Researcher: The target is large ribosomal subunit protein uL29, from unclassified Cyanobacteriota.

Target sequence: MKKFSELAGLSNDELVKQRDEAYKALYEARFKRAVHQLNDTSVFRRNKHLIAQVETVLSRRQQEAVAAAQPQESH

Starting minibinder: MSEAEERRRRALYRSYAAVMIIQLEEAPIIDSPEGRELERALEALEASGGDEEAFRRVLEAAKRYLEKNPSIARLPRRLMEIGIERAEEAL

Modelled complex:
């Protein structure tokens, strides 16, 4: 689930879930740091990277959907 | 509420505010009436030493800031939303 190719195979709903889990992990890490309980600071880089990958996949899919929906005489 | 419980709650409110400030440093506050109100509320909370009413004002100001500034990037927006949810659960 962490490699780009693995993310590219997920549904949009699962990608959104992965992104939201990453947001929550970032929040928890920041809170732990603020109360001096954070031991693994790599969590920031890993989750920001996951979010960027998810955004890339979703953006590509949105662009492809727009292109596929170009007006035609027939449906 | 005991003095120890009161100190603990004030520290907790200040911890939530500290996390919010960290998030805002990564995506600076948009110059807006709501952003200025949020900055003032955060300053008032710190000045009060974590007063609950001041903390409630921070949360309300943060909500208005998010509502009135749709251009906030997705990451800082979501982090503030999560923080508000967790803070309200703590009240």

Modeller: Every structure and binding outcome here comes from computation, not from experimental measurement.

Researcher: The first round is p.Arg74Tyr, in the binder's fourth helix. Arg74 rests against the target's Arg19, Tyr23 and Glu55, forming a salt bridge with Glu55 but sitting near the like charge of Arg19. What happens?

Modeller: It ranks far lower than the starting design, which remains the incumbent. The variant has no reliable predicted placement on the target. Tyrosine removes the repulsion from Arg19, but losing the salt bridge and fitting a rigid ring there probably cost more.

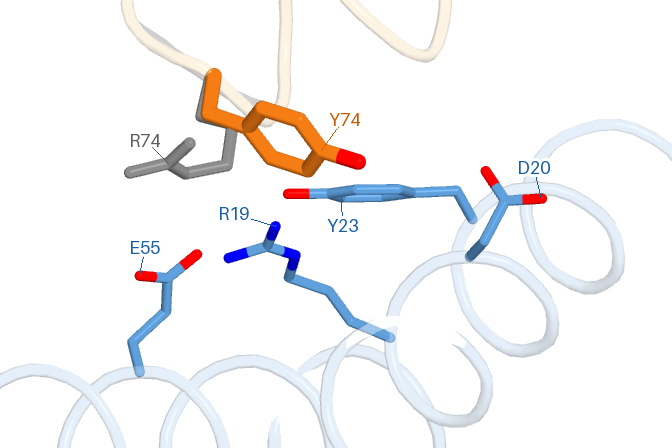
The p.Arg74Tyr variant is laid onto the earlier pose near target Arg19, Asp20, Tyr23 and Glu55, with the old side chain gray, the new one orange and target residues blue. These views use one predicted model apiece and draw its polar contacts as dashes; the text follows the consensus of the predictions, so the two can differ.

Researcher: What about p.Leu79Arg, in the same helix? Leu79 packs against the target's Leu26, Tyr27 and Arg30.

Modeller: Computed binding goes down sharply, and the edit is dropped. The complex is too uncertain to read new contacts from. Arginine would put a charge into a largely nonpolar contact, close to the positive Arg30, which likely disfavors it.

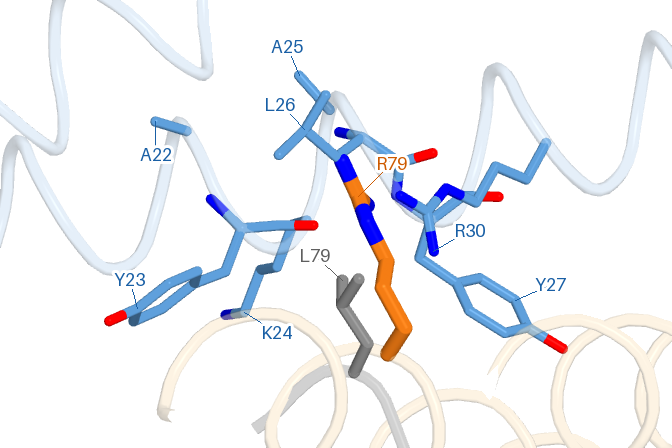
The p.Leu79Arg variant is overlaid on the earlier pose, beside target Tyr23, Leu26, Tyr27 and Arg30.

Researcher: In the binder's first helix, Glu26 forms a salt bridge with target Arg30. How does p.Glu26Arg fare?

Modeller: It comes out far behind the incumbent in the prediction, with no dependable docking. Reversing the charge presumably turns attraction to Arg30 into repulsion.

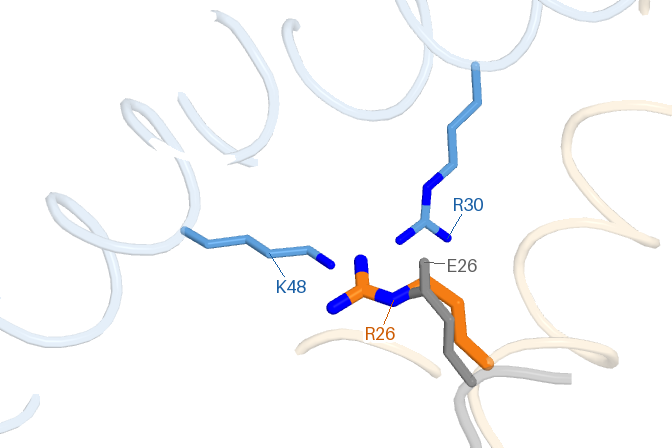
The p.Glu26Arg variant is placed on the earlier pose, with target Arg30 and Lys48.

Researcher: Nearby, binder Gln23 lies against that same Arg30. What does p.Gln23Asn do?

Modeller: That scores far below the incumbent, and its position on the target is unresolved. Asparagine keeps the amide but is one carbon shorter and less suited to a helix, so it may lose both reach and local stability.

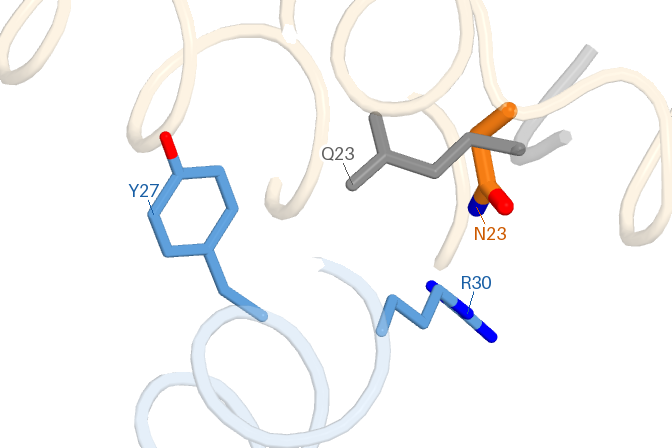
Edit p.Gln23Asn is shown with target Tyr27 and Arg30.

Researcher: Next is p.Tyr16His, also in the first helix, where Tyr16 packs against target Phe31.

Modeller: This ranks higher and becomes the incumbent. His16 still lies against Phe31. The smaller ring may fit more comfortably, but the contact is of the same kind and does not itself explain the gain.

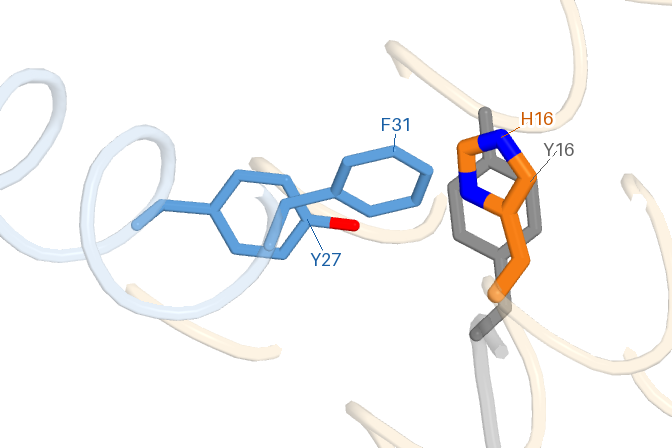
Edit p.Tyr16His is shown beside target Tyr27 and Phe31.

Researcher: With His16 in place, what about p.Gln23Glu, at the glutamine that touches target Arg30?

Modeller: Computed binding falls a long way, so Gln23 stays. No trustworthy arrangement of the complex emerges. An acid beside arginine sounds attractive, but it could be costly to bury, or could repel binder Glu26. Together with the asparagine result, this suggests that both glutamine's length and its neutrality matter.

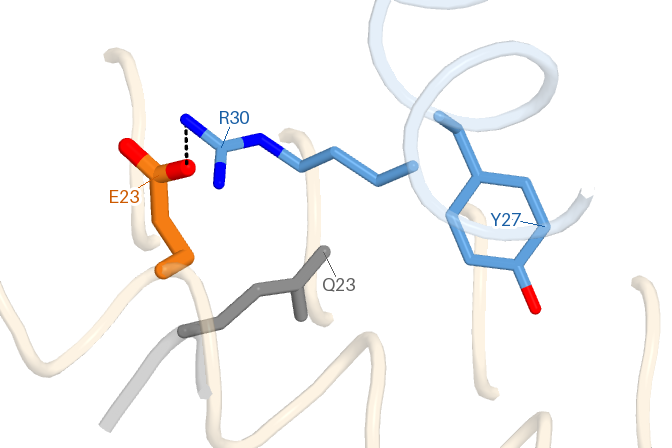
Edit p.Gln23Glu appears with target Tyr27 and Arg30.

Researcher: Leu75, in the binder's fourth helix, rests on the target's Tyr23. How does p.Leu75Ile compare?

Modeller: It ranks far below the incumbent, without a convincing bound structure. Isoleucine is the same size as leucine but branches at the beta carbon, next to the backbone, which may crowd the helix or spoil the approach to Tyr23.

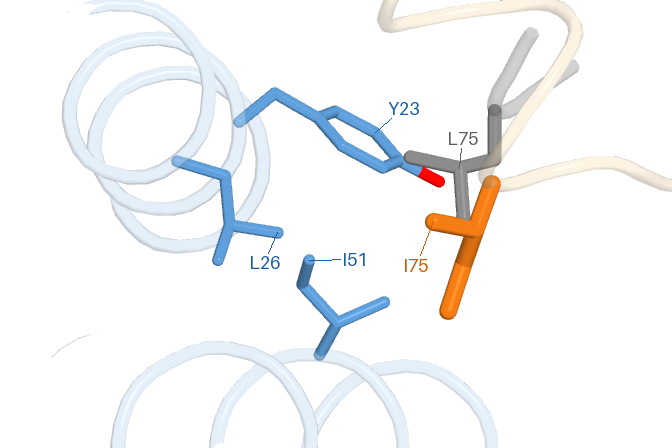
Edit p.Leu75Ile is drawn with target Tyr23, Leu26 and Ile51.

Researcher: Then p.Leu12Asn, in the first helix. Binder Leu12 only grazes target Phe31.

Modeller: The variant comes out well behind in the prediction, by a large margin, and cannot be placed with confidence. So light a contact hardly explains that. Leucine may be supporting the binder's own helix, which asparagine would do poorly.

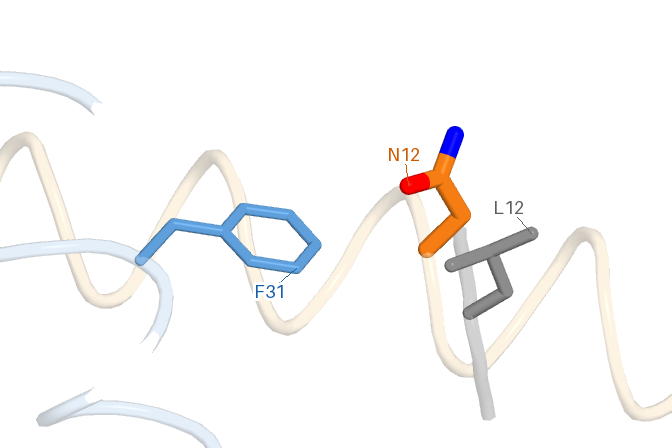
Edit p.Leu12Asn is shown near target Phe31.

Researcher: And p.Leu75Val, again at the leucine resting on target Tyr23?

Modeller: It scores far below the incumbent, again with no settled placement. Valine shares isoleucine's beta branch, which strengthens the suspicion that this shape is unwelcome here. Leu75 stays.

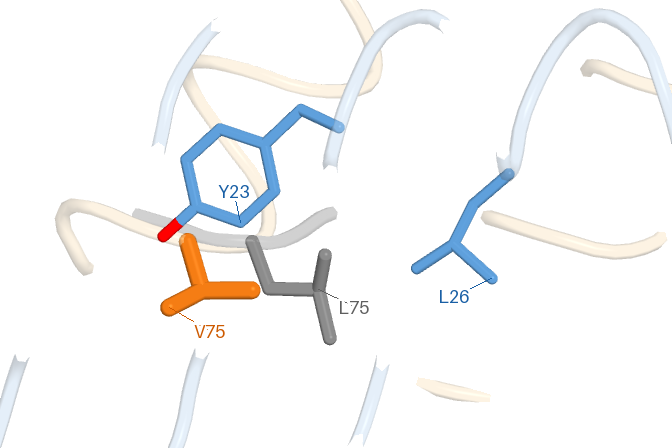
Edit p.Leu75Val is shown with target Tyr23 and Leu26.

Researcher: Ile22, in the binder's first helix, has no consistent contact with the target. What comes of p.Ile22Glu?

Modeller: Computed binding goes up greatly, making this the new incumbent. Glu22 forms a salt bridge with target Arg33. The likely benefit is that a nonpolar side chain with no partner gives way to an acid within reach of the positive patch formed by Arg30 and Arg33.

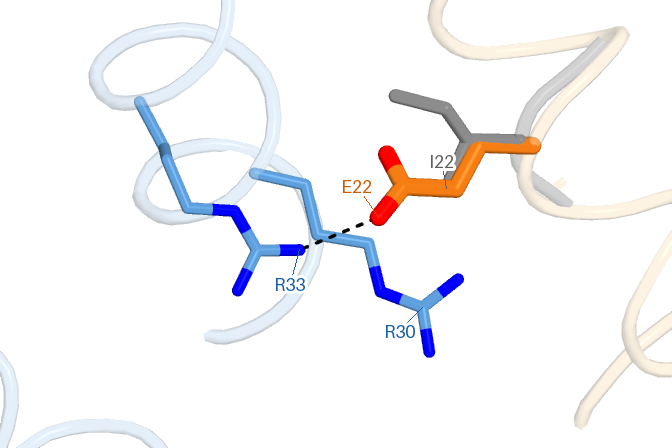
Edit p.Ile22Glu is drawn with target Arg30 and Arg33.

Researcher: This round combines p.Ser15Ala/p.Leu75Glu. Binder Ser15 touches target Phe31, and Leu75 touches target Tyr23.

Modeller: The pair comes out ahead in the prediction, and both edits are carried forward. Ala15 and Glu75 keep those same partners. Elsewhere, binder Leu12 now packs against Phe31, and Glu22 adds packing and a salt bridge with Arg30, while Arg74 loses touch with target Tyr23 and Leu79 with Tyr27.

Alanine favors helices and may suit the phenyl ring better than serine does. Glutamate has no beta branch, so its stem could lie along Tyr23 much as leucine did. Since they arrive together, neither can take the credit alone.

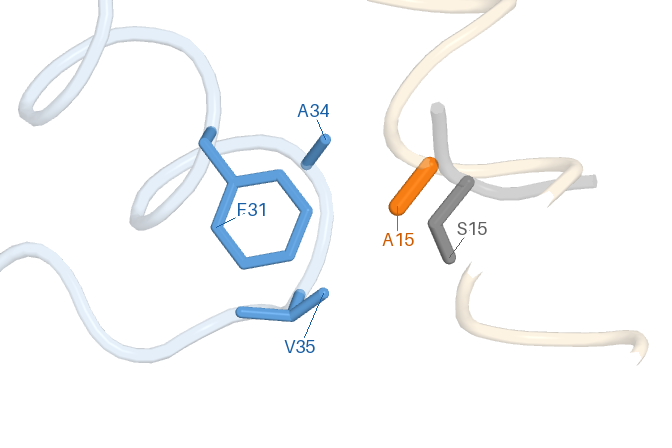
Edit p.Ser15Ala is shown with target Phe31, Ala34 and Val35.

Researcher: Now p.His16Arg/p.Glu22Arg. In the incumbent, His16 packs against target Phe31 and also hydrogen-bonds to Tyr27. Glu22 lies against Arg30 and makes salt bridges with Arg30 and Arg33.

Modeller: It ranks far lower, and neither edit is kept. Arg16 still touches Phe31 but lacks the hydrogen bond, and Arg22 has no stable partner. Binder Leu12 leaves Phe31 and Gln23 leaves Arg30. On the fourth helix, Arg74 regains target Tyr23, Leu79 regains Tyr27, and Glu75 forms a salt bridge with Lys48, but these do not compensate. Charge reversal beside the target's arginines is a plausible cause, given the earlier gain from Glu22, though the share due to Arg16 is unknown.

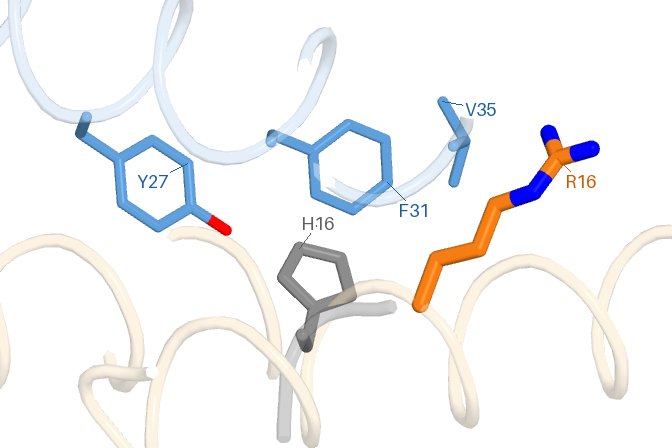
Edit p.His16Arg is shown with target Tyr27, Phe31 and Val35.

Researcher: What about p.Ala15Asp/p.Glu75Met? Binder Ala15 sits against target Phe31, and Glu75 against target Tyr23.

Modeller: Computed binding is about unchanged, so the incumbent stands. Asp15 touches Val35 as well as Phe31, and Met75 stays on Tyr23. Binder Arg74 recovers its contact with target Tyr23, as does Leu79 with Tyr27. Against that, Leu12 slips off Phe31, His16 loses its hydrogen bond to Tyr27, and Glu22 stops packing against Arg30. The gains and losses may cancel. Methionine also lacks a beta branch, which fits the idea that shape matters more than charge at position 75.

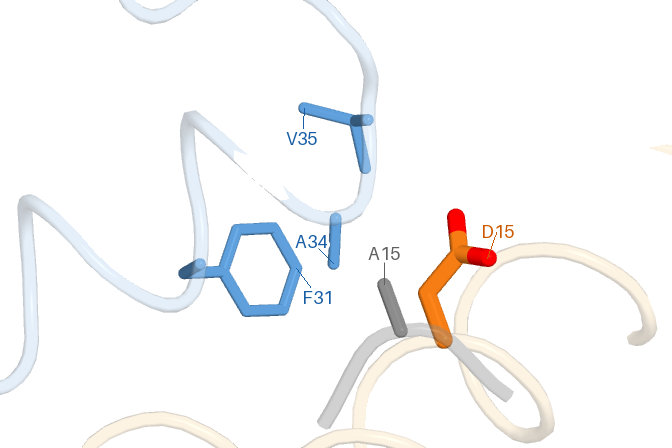
Edit p.Ala15Asp is drawn with target Phe31, Ala34 and Val35.

Researcher: Next, p.Glu75Asn/p.Arg78Ala, both in the fourth helix. Both old residues pack against target Tyr23. Arg78 also makes a salt bridge with Asp20 and lies near the like-charged Lys24.

Modeller: The pair scores far below the incumbent and is discarded. Both new residues still touch Tyr23, and Asn75 even hydrogen-bonds to it. However, the Asp20 salt bridge is gone, and binder Arg74 no longer packs against target Arg19. Losing Arg78's charge and long side chain may be responsible, but asparagine's weak helix preference could contribute too.

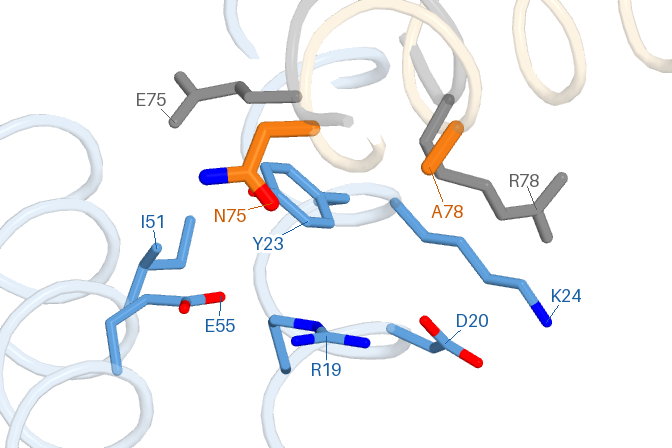
Edits p.Glu75Asn/p.Arg78Ala are shown with target Arg19, Asp20, Tyr23, Lys24, Ile51 and Glu55.

Researcher: Ala18, in the binder's first helix, only brushes target Ala34. What does p.Ala18Ile do?

Modeller: It ranks about level with the incumbent, so Ala18 stays. Ile18 does pack against Ala34, but binder Glu22 loses its packing and salt bridge with Arg30. The added bulk seems to trade one interaction for another.

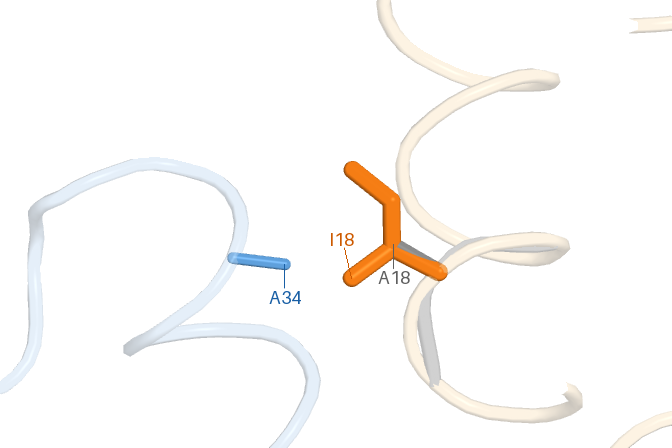
Edit p.Ala18Ile is shown beside target Ala34.

Researcher: And p.Ala73Pro? Ala73 is in a binder loop and makes no lasting contact with the target.

Modeller: The two come out roughly even in the prediction, and the edit is not adopted. Pro73 makes no lasting contact either. The loop apparently tolerates proline's restricted backbone without benefiting from it.

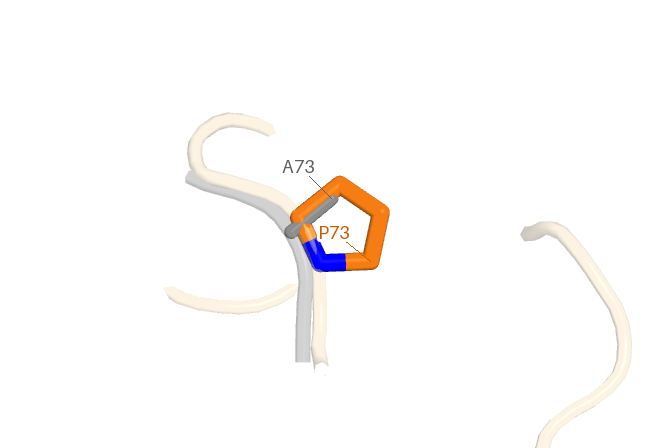
Edit p.Ala73Pro is shown with no target residue close enough to draw.

Researcher: Which design is best overall?

Modeller: The one carrying p.Ser15Ala/p.Tyr16His/p.Ile22Glu/p.Leu75Glu. It ranks far higher than the start, and its interface is predicted with confidence.

Its sequence is: MSEAEERRRRALYRAHAAVMIEQLEEAPIIDSPEGRELERALEALEASGGDEEAFRRVLEAAKRYLEKNPSIAREPRRLMEIGIERAEEAL

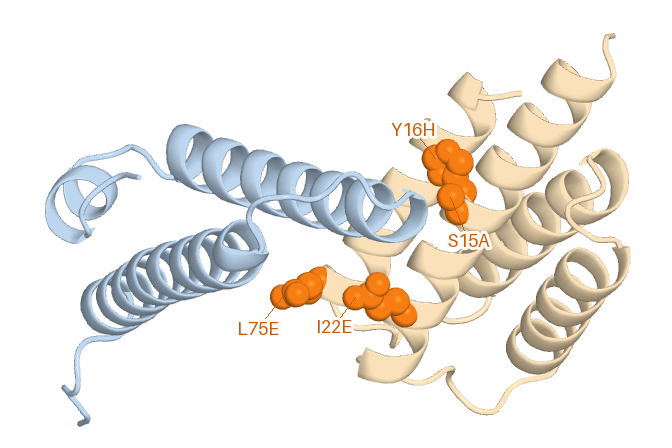
The whole final complex is shown with the target pale blue, the binder pale orange and side chains that differ from the start as orange spheres.

Researcher: What does this target want from a binder?

Modeller: The predictions favor two helices that cover its exposed aromatic rings, with complementary charges around them. On the first helix, Leu12, Ala15, His16 and Val19 gather around target Phe31, and His16 hydrogen-bonds to Tyr27. Acids at binder positions 22 and 26 meet the target's Arg30 and Arg33 patch, while position 23 does best as neutral glutamine.

On the fourth helix, arginines at 74 and 78 pair with target Glu55 and Asp20, respectively. Position 75 appears to suit a fairly long side chain without a beta branch, lying against target Tyr23. Leu79 and Ile82 add nonpolar packing on that ring, and Ile82 and Arg86 lie against Tyr27, although Val19, Ile82 and Arg86 are untested by edits.

The predictions disfavor positive charges facing the target's arginine patch, removal of the salt bridges to Glu55 and Asp20, beta branching at 75, and asparagine at 12 or 23. They also caution against trusting an edit because it looks conservative or adds a contact, since the first can upset the whole modelled complex and the second can cost an interaction nearby.